Researcher: The target is protein aveugle from Thoracicalcarea: MTRASAPPRLVYRWSVTDVQKWLRRHLSDYHSLYSEHFLQHDIAGAALVRLSRPQLQNMGIADPKHREDIYREIAKLRLKSDLLEIRNVYTNVKGDAVLV

The starting minibinder is: SEEEEEEEKEELGELIIEITKELAYLAYELRKSGDLDEEEREILKKFIIILSERLKELKEFYEEIFGNQ

In silico complex, binder last:
């Protein structure tokens, strides 16, 4: 039985709650400041990885330093998600061969 | 803090290394393999493009944060 307490590996499947957990763990100071901004805009994982600097500003994150820090963490998350997806697809193509 | 900055530098560096290794592996597979059909080759080419874009973005962050300091 899969439990909902652990976020899915693929970020595109993250709920709003999963995004809040990520924000708290990776950007704890900004979670304190901006958790409500993300909640108000209903930011789940699919939306998270597509956020741009102008969209962060439109959400009410006015400080450019904060936007840069948040955007950088989003970009790192997007990369990790892309790597997982690519490895998963490549494994299926090679019939369970595992990259090492 | 300096501790937090150093941790981020290490994380960015590790990600750059990881994506570089993945790109090298995919390029090797694309060049070496005679076993891939046309669809498989196109998939690997697409992955190489995606990862190359991610690597470029990551290197830009690294330079912005640490290359001028």
């Amino acid at each position: 039985m899969t439990r909902a307490s652990a976020p899915p590996r693929l970020v595109y499947r993250w709920s709003v709650t999963d995004v809040q957990k990520w924000l708290r763990r990776h950007l704890s100071d900004y979670h304190s400041l901006y958790s409500e901004h993300f909640l108000q805009h209903d930011i789940a994982g699919a939306a998270l990885v597509r956020l741009s600097r102008p969209q962060l500003q439109n959400m009410g994150i006015a400080d450019p330093k904060h936007r840069e820090d948040i955007y950088r963490e989003i970009a790192k998350l997007r990369l990790k998600s892309d790597l997982l997806e690519i490895r998963n697809v490549y494994t299926n193509v090679k019939g369970d061969a595992v990259l090492v | 803090s300096e501790e937090e900055e150093e941790e981020e530098k290490e994380e960015l560096g590790e990600l750059i290394i990881e994506i570089t290794k993945e790109l090298a592996y995919l390029a090797y597979e694309l060049r070496k393999s005679g076993d891939l059909d046309e669809e498989e080759r196109e998939i690997l080419k697409k992955f190489i493009i995606i990862l190359s874009e991610r690597l470029k973005e990551l290197k830009e962050f690294y330079e912005e944060i640490f290359g001028n300091q």

Modeller: Every structure and every effect on binding here is computed by a structure prediction model, not measured.

Researcher: What comes of mutating binder leucine 51 to phenylalanine? In helix 2, the leucine rests against target Leu83 and Ile86.

Modeller: The mutation is predicted to be beneficial, and this variant becomes the parent. The ring lies against target Asp82, Glu85 and Ile86, while binder Ile16, Leu23 and Leu44 gain hydrophobic contacts. The larger side chain probably seats both helices better, although a hydrogen bond to target Tyr90 is lost.

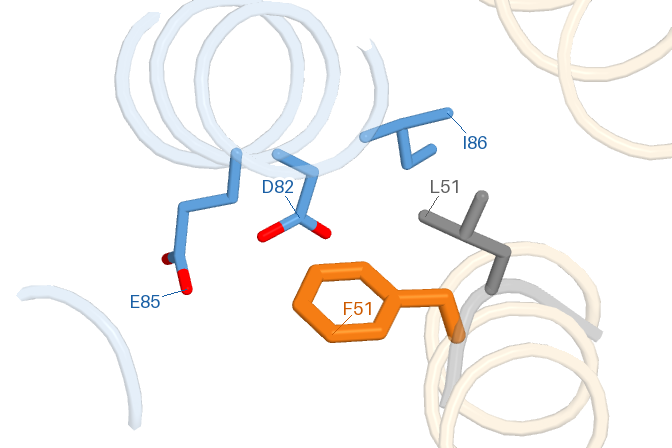
Binder leucine 51 (gray) to phenylalanine (orange), with the old binder overlaid on the new pose and target Asp82, Glu85 and Ile86 in blue. In every panel, a dashed line is a polar contact in that particular model; only those that persist from model to model count as bonds in the text.

Researcher: And leucine 58 to valine? This helix 2 leucine contacts target Ala75, Arg78 and Leu79.

Modeller: Predicted affinity is about the same, so the parent stays. The pose shifts, putting the valine against target Asp82 and Leu83. That repositioning may compensate for the shorter side chain.

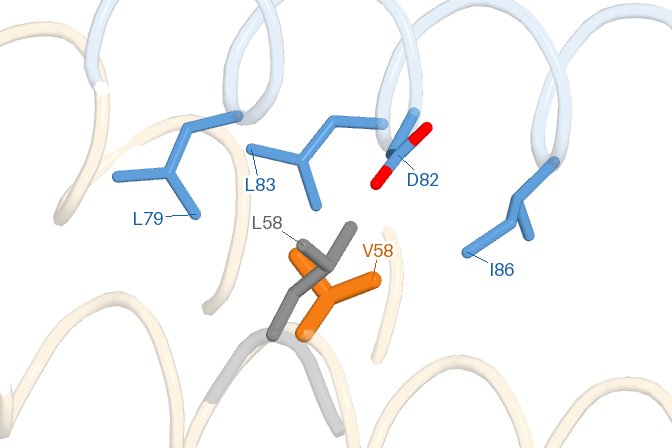
Leucine 58 to valine, with the old binder overlaid on the new pose, beside target Leu79, Asp82, Leu83 and Ile86.

Researcher: What about tyrosine 25 to phenylalanine in helix 1? The tyrosine leans on target Tyr90 and hydrogen bonds to it.

Modeller: It is predicted to be neutral, and the parent is unchanged. Without its hydroxyl, the ring has no lasting target contact. Binder Asp35 and Glu40 form polar links to target Lys94, possibly offsetting the loss.

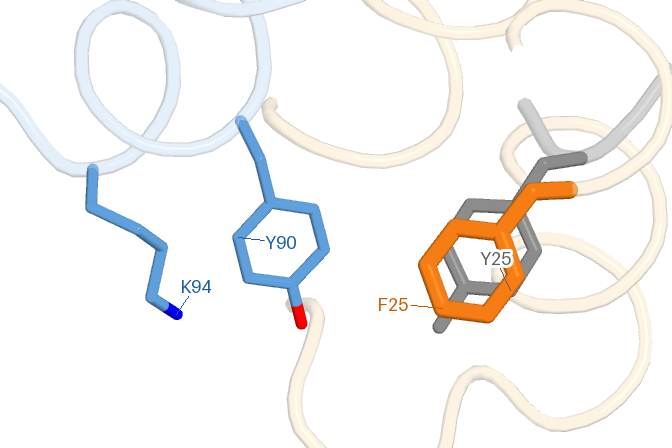
Tyrosine 25 to phenylalanine, with target Tyr90 and Lys94.

Researcher: Take glutamate 5 to alanine together with leucine 15 to valine, both in helix 1. The glutamate grazes target Arg72, and the leucine meets target Leu79 and Lys80.

Modeller: The pair is expected to reduce affinity and is dropped. Ala5 has no stable partner, while Val15 touches target Leu79, Lys80 and Leu83. Valine suits a helix less well than leucine, which could matter, but neither mutation is isolated here.

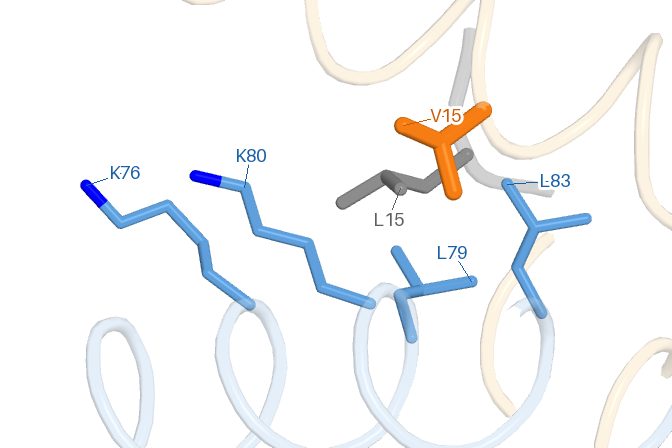
Leucine 15 to valine, with target Lys76, Leu79, Lys80 and Leu83.

Researcher: How does isoleucine 19 to proline fare? The isoleucine sits midway along helix 1, against target Leu79 and Leu83.

Modeller: Predicted binding is far weaker, so the isoleucine stays. The variant cannot be placed reliably on the target. Proline lacks the backbone hydrogen that helical hydrogen bonding needs, so it probably distorts the helix as well as spoiling a hydrophobic fit.

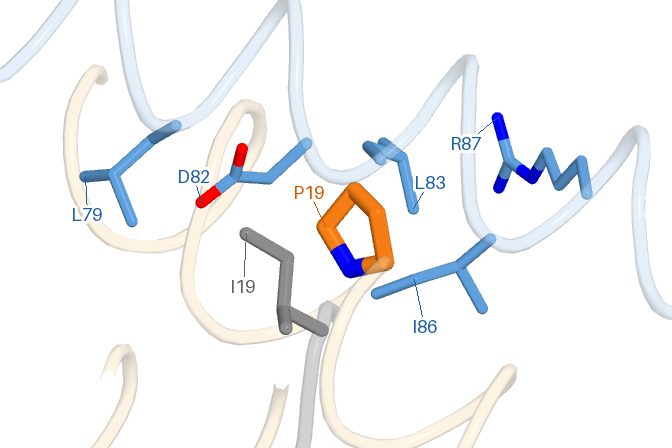
Isoleucine 19 to proline, overlaid on the parent's pose, with target Leu79, Leu83 and Ile86.

Researcher: What about leucine 36 to phenylalanine with glutamate 64 to asparagine? The loop leucine brushes target Val93. The helix 2 glutamate forms a salt bridge with target Arg53 but lies near target Glu68.

Modeller: Predicted affinity is lower, and neither is kept. Phe36 reaches target Tyr90 and Lys94, while Asn64 holds no steady contact. Losing the salt bridge may outweigh the new packing and the relief from repulsion, though the two mutations cannot be separated.

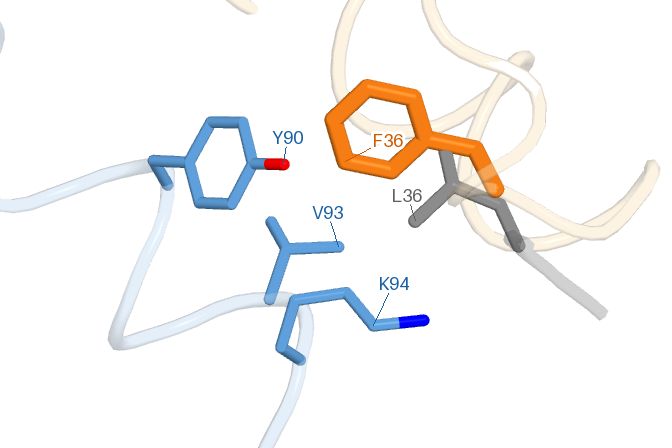
Leucine 36 to phenylalanine, with target Tyr90, Val93 and Lys94.

Researcher: And glutamate 5 to glycine, where the glutamate only skims target Arg72?

Modeller: That is predicted to be neutral, leaving the parent as it is. Glycine makes no persistent target contact. This position near the start of helix 1 seems to have little to lose.

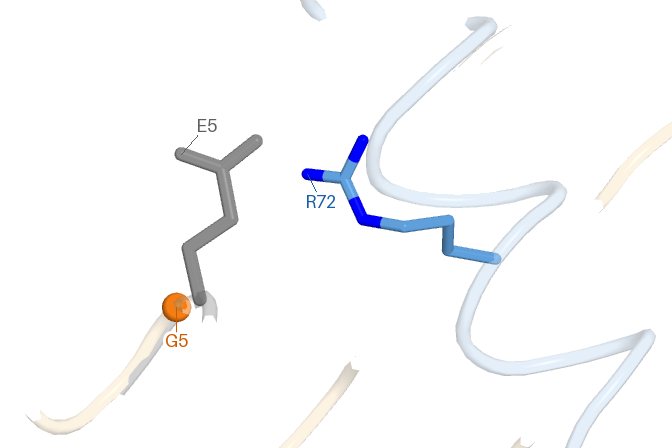
Glutamate 5 to glycine, with target Arg72.

Researcher: What does leucine 15 to glutamine do, given that the leucine lies against target Leu79 and Lys80?

Modeller: Predicted binding is essentially unchanged, and the leucine is retained. The binder takes a different pose, with glutamine just reaching target Leu83 and Arg87. The result therefore does not show that a polar side chain suits the original site.

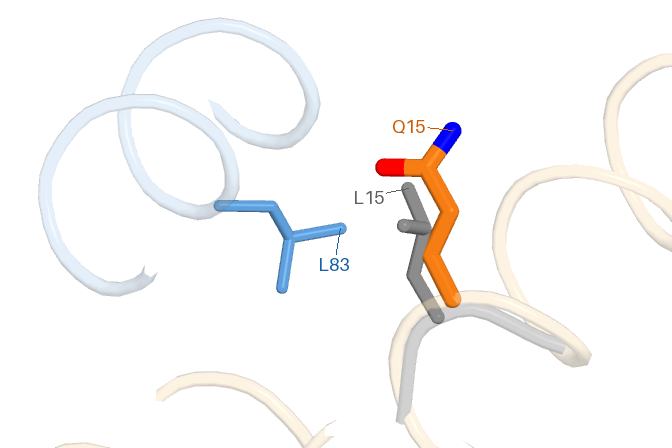
Leucine 15 to glutamine, with the old binder overlaid on the new pose, beside target Leu83.

Researcher: Consider isoleucine 65 to lysine. Near the end of helix 2, the isoleucine rests on target Arg72.

Modeller: This is predicted to be strongly deleterious and is discarded. Lysine puts a positive charge beside that arginine, and binder Ile16, Ile19 and Leu23 lose hydrophobic contacts. Trading nonpolar packing for repulsion plausibly unsettles the wider interface.

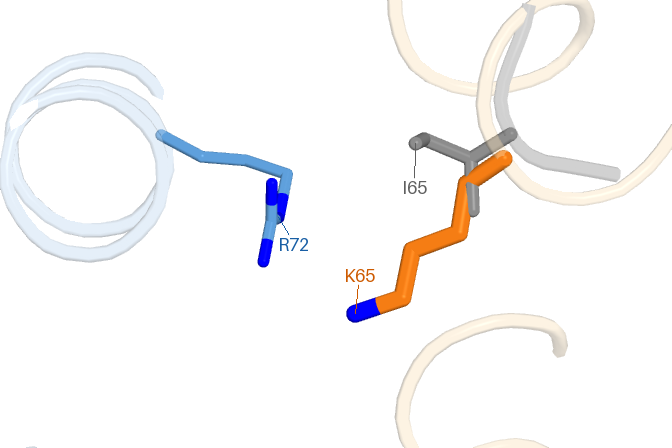
Isoleucine 65 to lysine, with the old binder overlaid on the new pose, beside target Arg72.

Researcher: What about arginine 54 to glycine? This helix 2 arginine pairs with target Asp82, close to the like charge of target Arg50.

Modeller: Predicted affinity hardly moves, so the parent stands. The pose is different, with glycine lightly touching target Ile86. An attraction and a repulsion disappear together and may cancel, though the changed pose makes that uncertain.

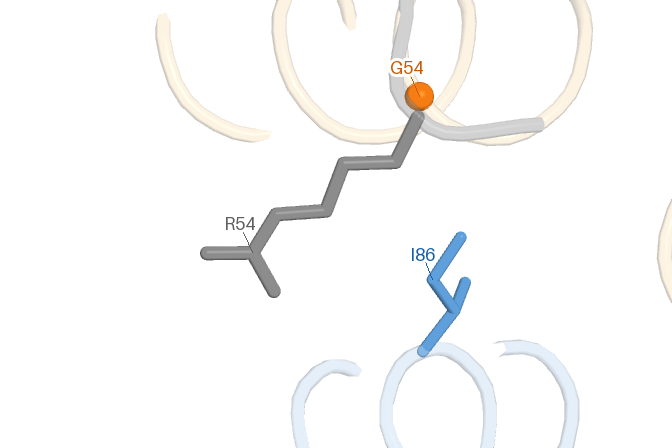
Arginine 54 to glycine, with the old binder overlaid on the new pose, beside target Ile86.

Researcher: And leucine 12 to arginine in helix 1, where the leucine lies along target Lys76?

Modeller: It is expected to reduce affinity sharply and is not carried forward. No dependable pose emerges. The likely trouble is a positive charge facing a basic stretch of the target, where leucine could use the lysine's hydrocarbon stem.

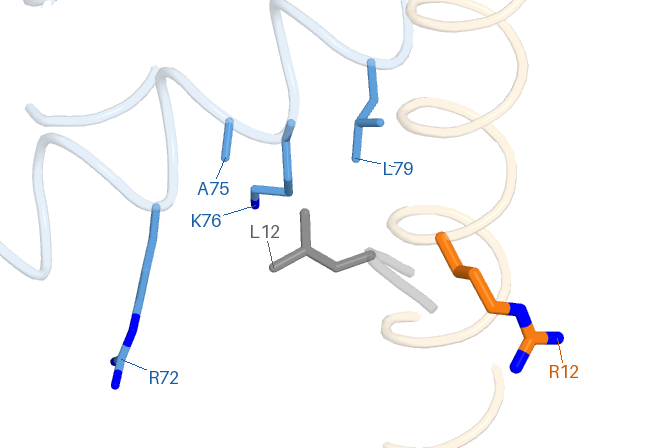
Leucine 12 to arginine, overlaid on the parent's pose, with target Arg72, Ala75, Lys76 and Leu79.

Researcher: Next to it, what does glutamate 11 to tyrosine do? The glutamate has salt bridges to target Lys76 and Lys80.

Modeller: The mutation is predicted to be neutral and is not adopted. Tyrosine only grazes target Lys80. Those bridges may be worth little, or new polar links from binder Asp35 and Glu40 around target Tyr90 and Lys94 may compensate.

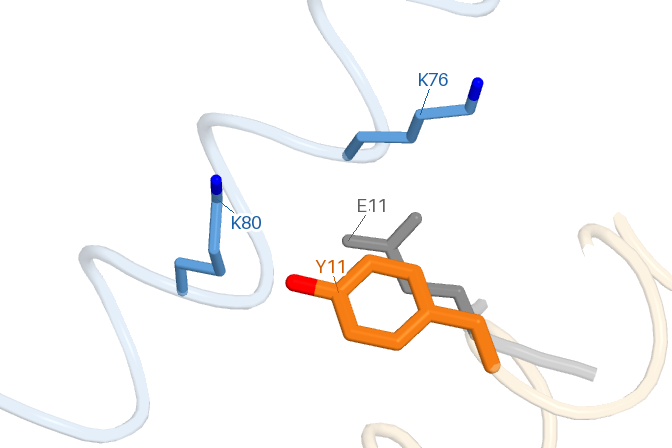
Glutamate 11 to tyrosine, with target Lys76 and Lys80.

Researcher: Suppose tyrosine 25 to phenylalanine comes with arginine 54 to aspartate. The tyrosine hydrogen bonds to target Tyr90, and the arginine bridges to target Asp82 near target Arg50.

Modeller: Predicted binding is stronger, and both mutations enter the parent. Phe25 again lacks a steady target contact. Asp54 forms salt bridges with target Arg50 and Arg78, despite sitting near target Asp82. Since the mutation at 25 alone is predicted to be neutral, the charge reversal probably supplies the gain by matching the nearby arginines.

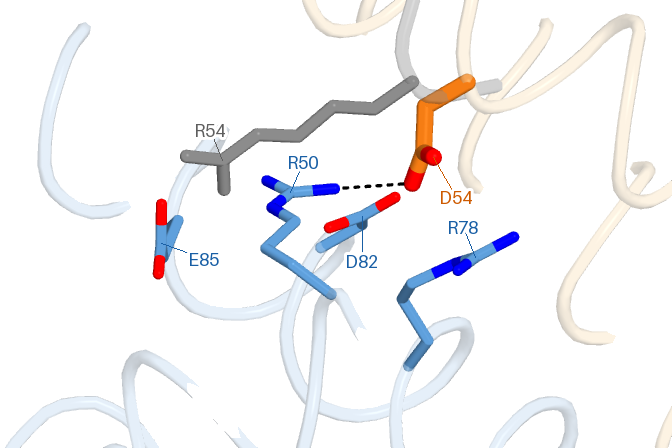
Arginine 54 to aspartate, with target Arg50, Arg78, Asp82 and Glu85.

Researcher: What about isoleucine 19 to tryptophan plus leucine 36 to tryptophan? The isoleucine contacts target Leu79 and Leu83, and the loop leucine now meets target Lys94.

Modeller: Predicted affinity is much lower, and the pair is dropped. The binder's placement is too uncertain to assign contacts. Tryptophan may be too bulky against the two target leucines, but the loop mutation could also contribute.

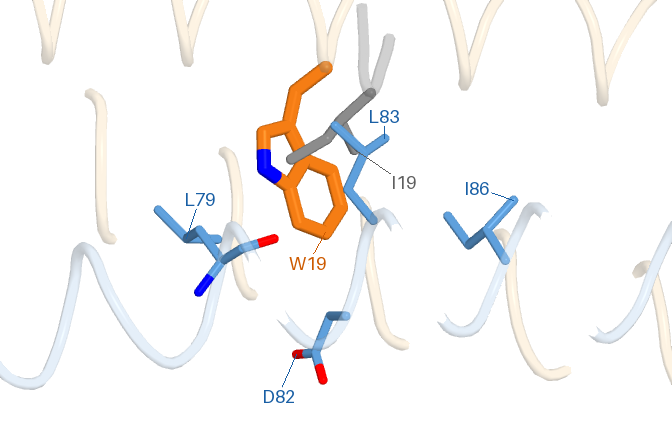
Isoleucine 19 to tryptophan, with target Leu79, Asp82, Leu83 and Ile86.

Researcher: And leucine 12 to methionine? In this parent, the leucine touches target Lys76 and Leu79.

Modeller: This is expected to enhance affinity, and the variant becomes the parent. Methionine keeps the same partners, while binder Ile16 loses touch with target Leu79, so the contacts do not explain the gain. A flexible, unbranched nonpolar chain may simply fit more comfortably.

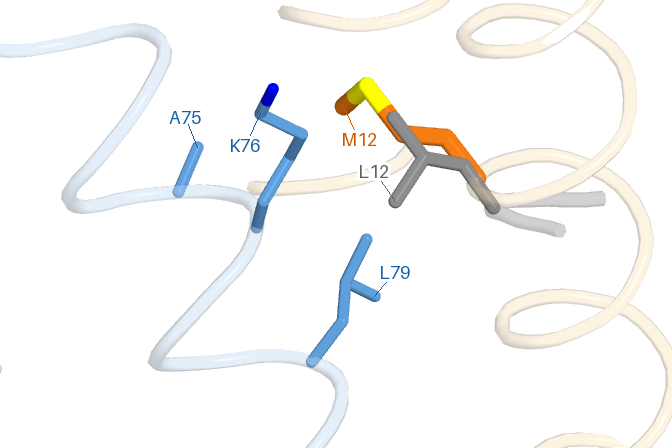
Leucine 12 to methionine, with target Ala75, Lys76 and Leu79.

Researcher: How does phenylalanine 61 to valine fare? This helix 2 ring nestles among target Arg53, Tyr71, Arg72 and Ala75.

Modeller: It is predicted to be deleterious, so phenylalanine stays. Valine retains only target Tyr71. It seems too small to span the surface the ring covers, and new contacts from helix 1 do not make up the difference.

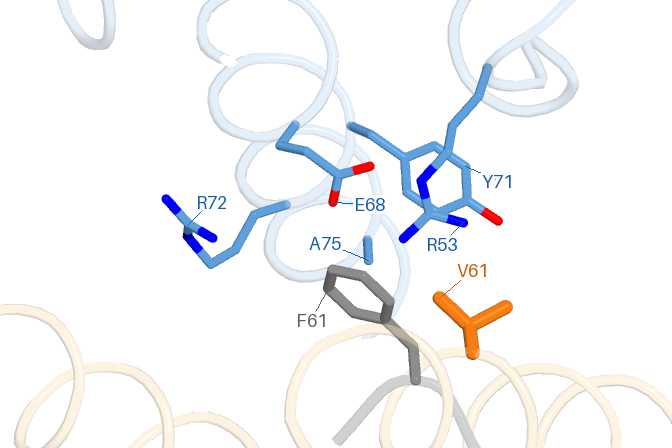
Phenylalanine 61 to valine, with target Arg53, Tyr71, Arg72 and Ala75.

Researcher: What about glutamate 22 to alanine? The helix 1 glutamate lies against target Arg87 and forms a salt bridge with it.

Modeller: Predicted binding is much weaker, and the glutamate is kept. Alanine touches target Ile86 instead, while binder Met12 and Leu15 lose target Leu79. The salt bridge may help hold helix 1 in register.

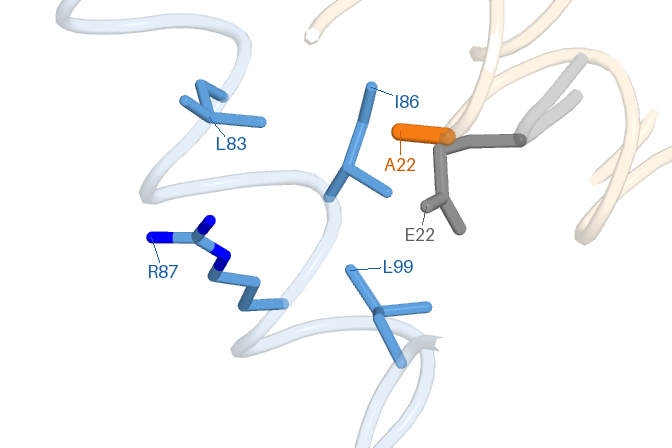
Glutamate 22 to alanine, with target Leu83, Ile86 and Arg87.

Researcher: And isoleucine 65 to phenylalanine, with the isoleucine still against target Arg72?

Modeller: A large loss of affinity is predicted, so the parent is retained. There is no trustworthy pose to inspect. Since lysine also fares badly here, the site may need a compact nonpolar shape, with hydrophobicity alone being insufficient.

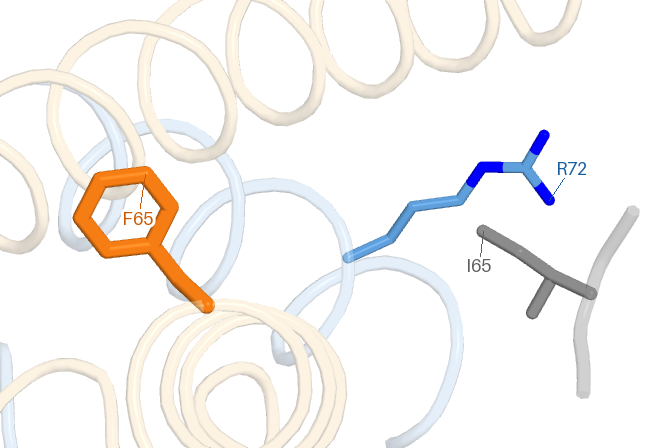
Isoleucine 65 to phenylalanine, overlaid on the parent's pose, with target Arg72.

Researcher: What does isoleucine 19 to glycine do at the contact with target Leu79 and Leu83?

Modeller: It is predicted to be highly deleterious and is rejected. The variant finds no reliable placement. Glycine removes the side chain and tends to loosen helices. Together with the proline and tryptophan variants, this suggests a need for a medium-sized hydrophobic residue on an intact helix.

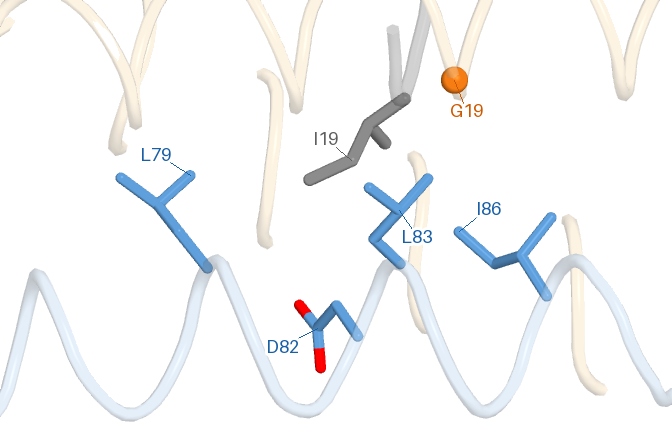
Isoleucine 19 to glycine, overlaid on the parent's pose, with target Leu79, Asp82, Leu83 and Ile86.

Researcher: Which design is best overall?

Modeller: It combines leucine 12 to methionine, tyrosine 25 to phenylalanine, leucine 51 to phenylalanine and arginine 54 to aspartate. Its predicted binding is far stronger than the starting design's, and its interface is modelled with confidence.

Its sequence is: SEEEEEEEKEEMGELIIEITKELAFLAYELRKSGDLDEEEREILKKFIIIFSEDLKELKEFYEEIFGNQ

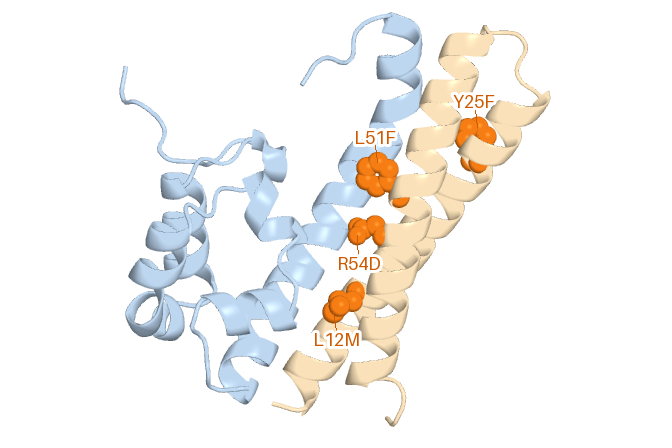
The whole final complex, with the target pale blue, the binder pale orange and side chains that differ from the start as orange spheres.

Researcher: What does this target want from a binder?

Modeller: The predictions favor two helices presenting well-fitted nonpolar side chains. On helix 1, that means methionine at 12 against target Lys76 and Leu79, and isoleucine at 19 against target Leu79 and Leu83. On helix 2, it means an aromatic ring at 51 by target Ile86, another at 61 by target Tyr71, and a compact isoleucine at 65 on target Arg72.

They also favor acidic residues at binder positions 22 and 54, facing target Arg87 and Arg78 respectively. Binder positions 5, 11 and 25 appear more forgiving, while the neutral mutations at 15 and 58 come with altered poses. The predictions argue against positive charge at 12 or 65, proline or glycine at 19, a large ring at 65 and possibly 19, a small side chain at 61, and removing the acid at 22.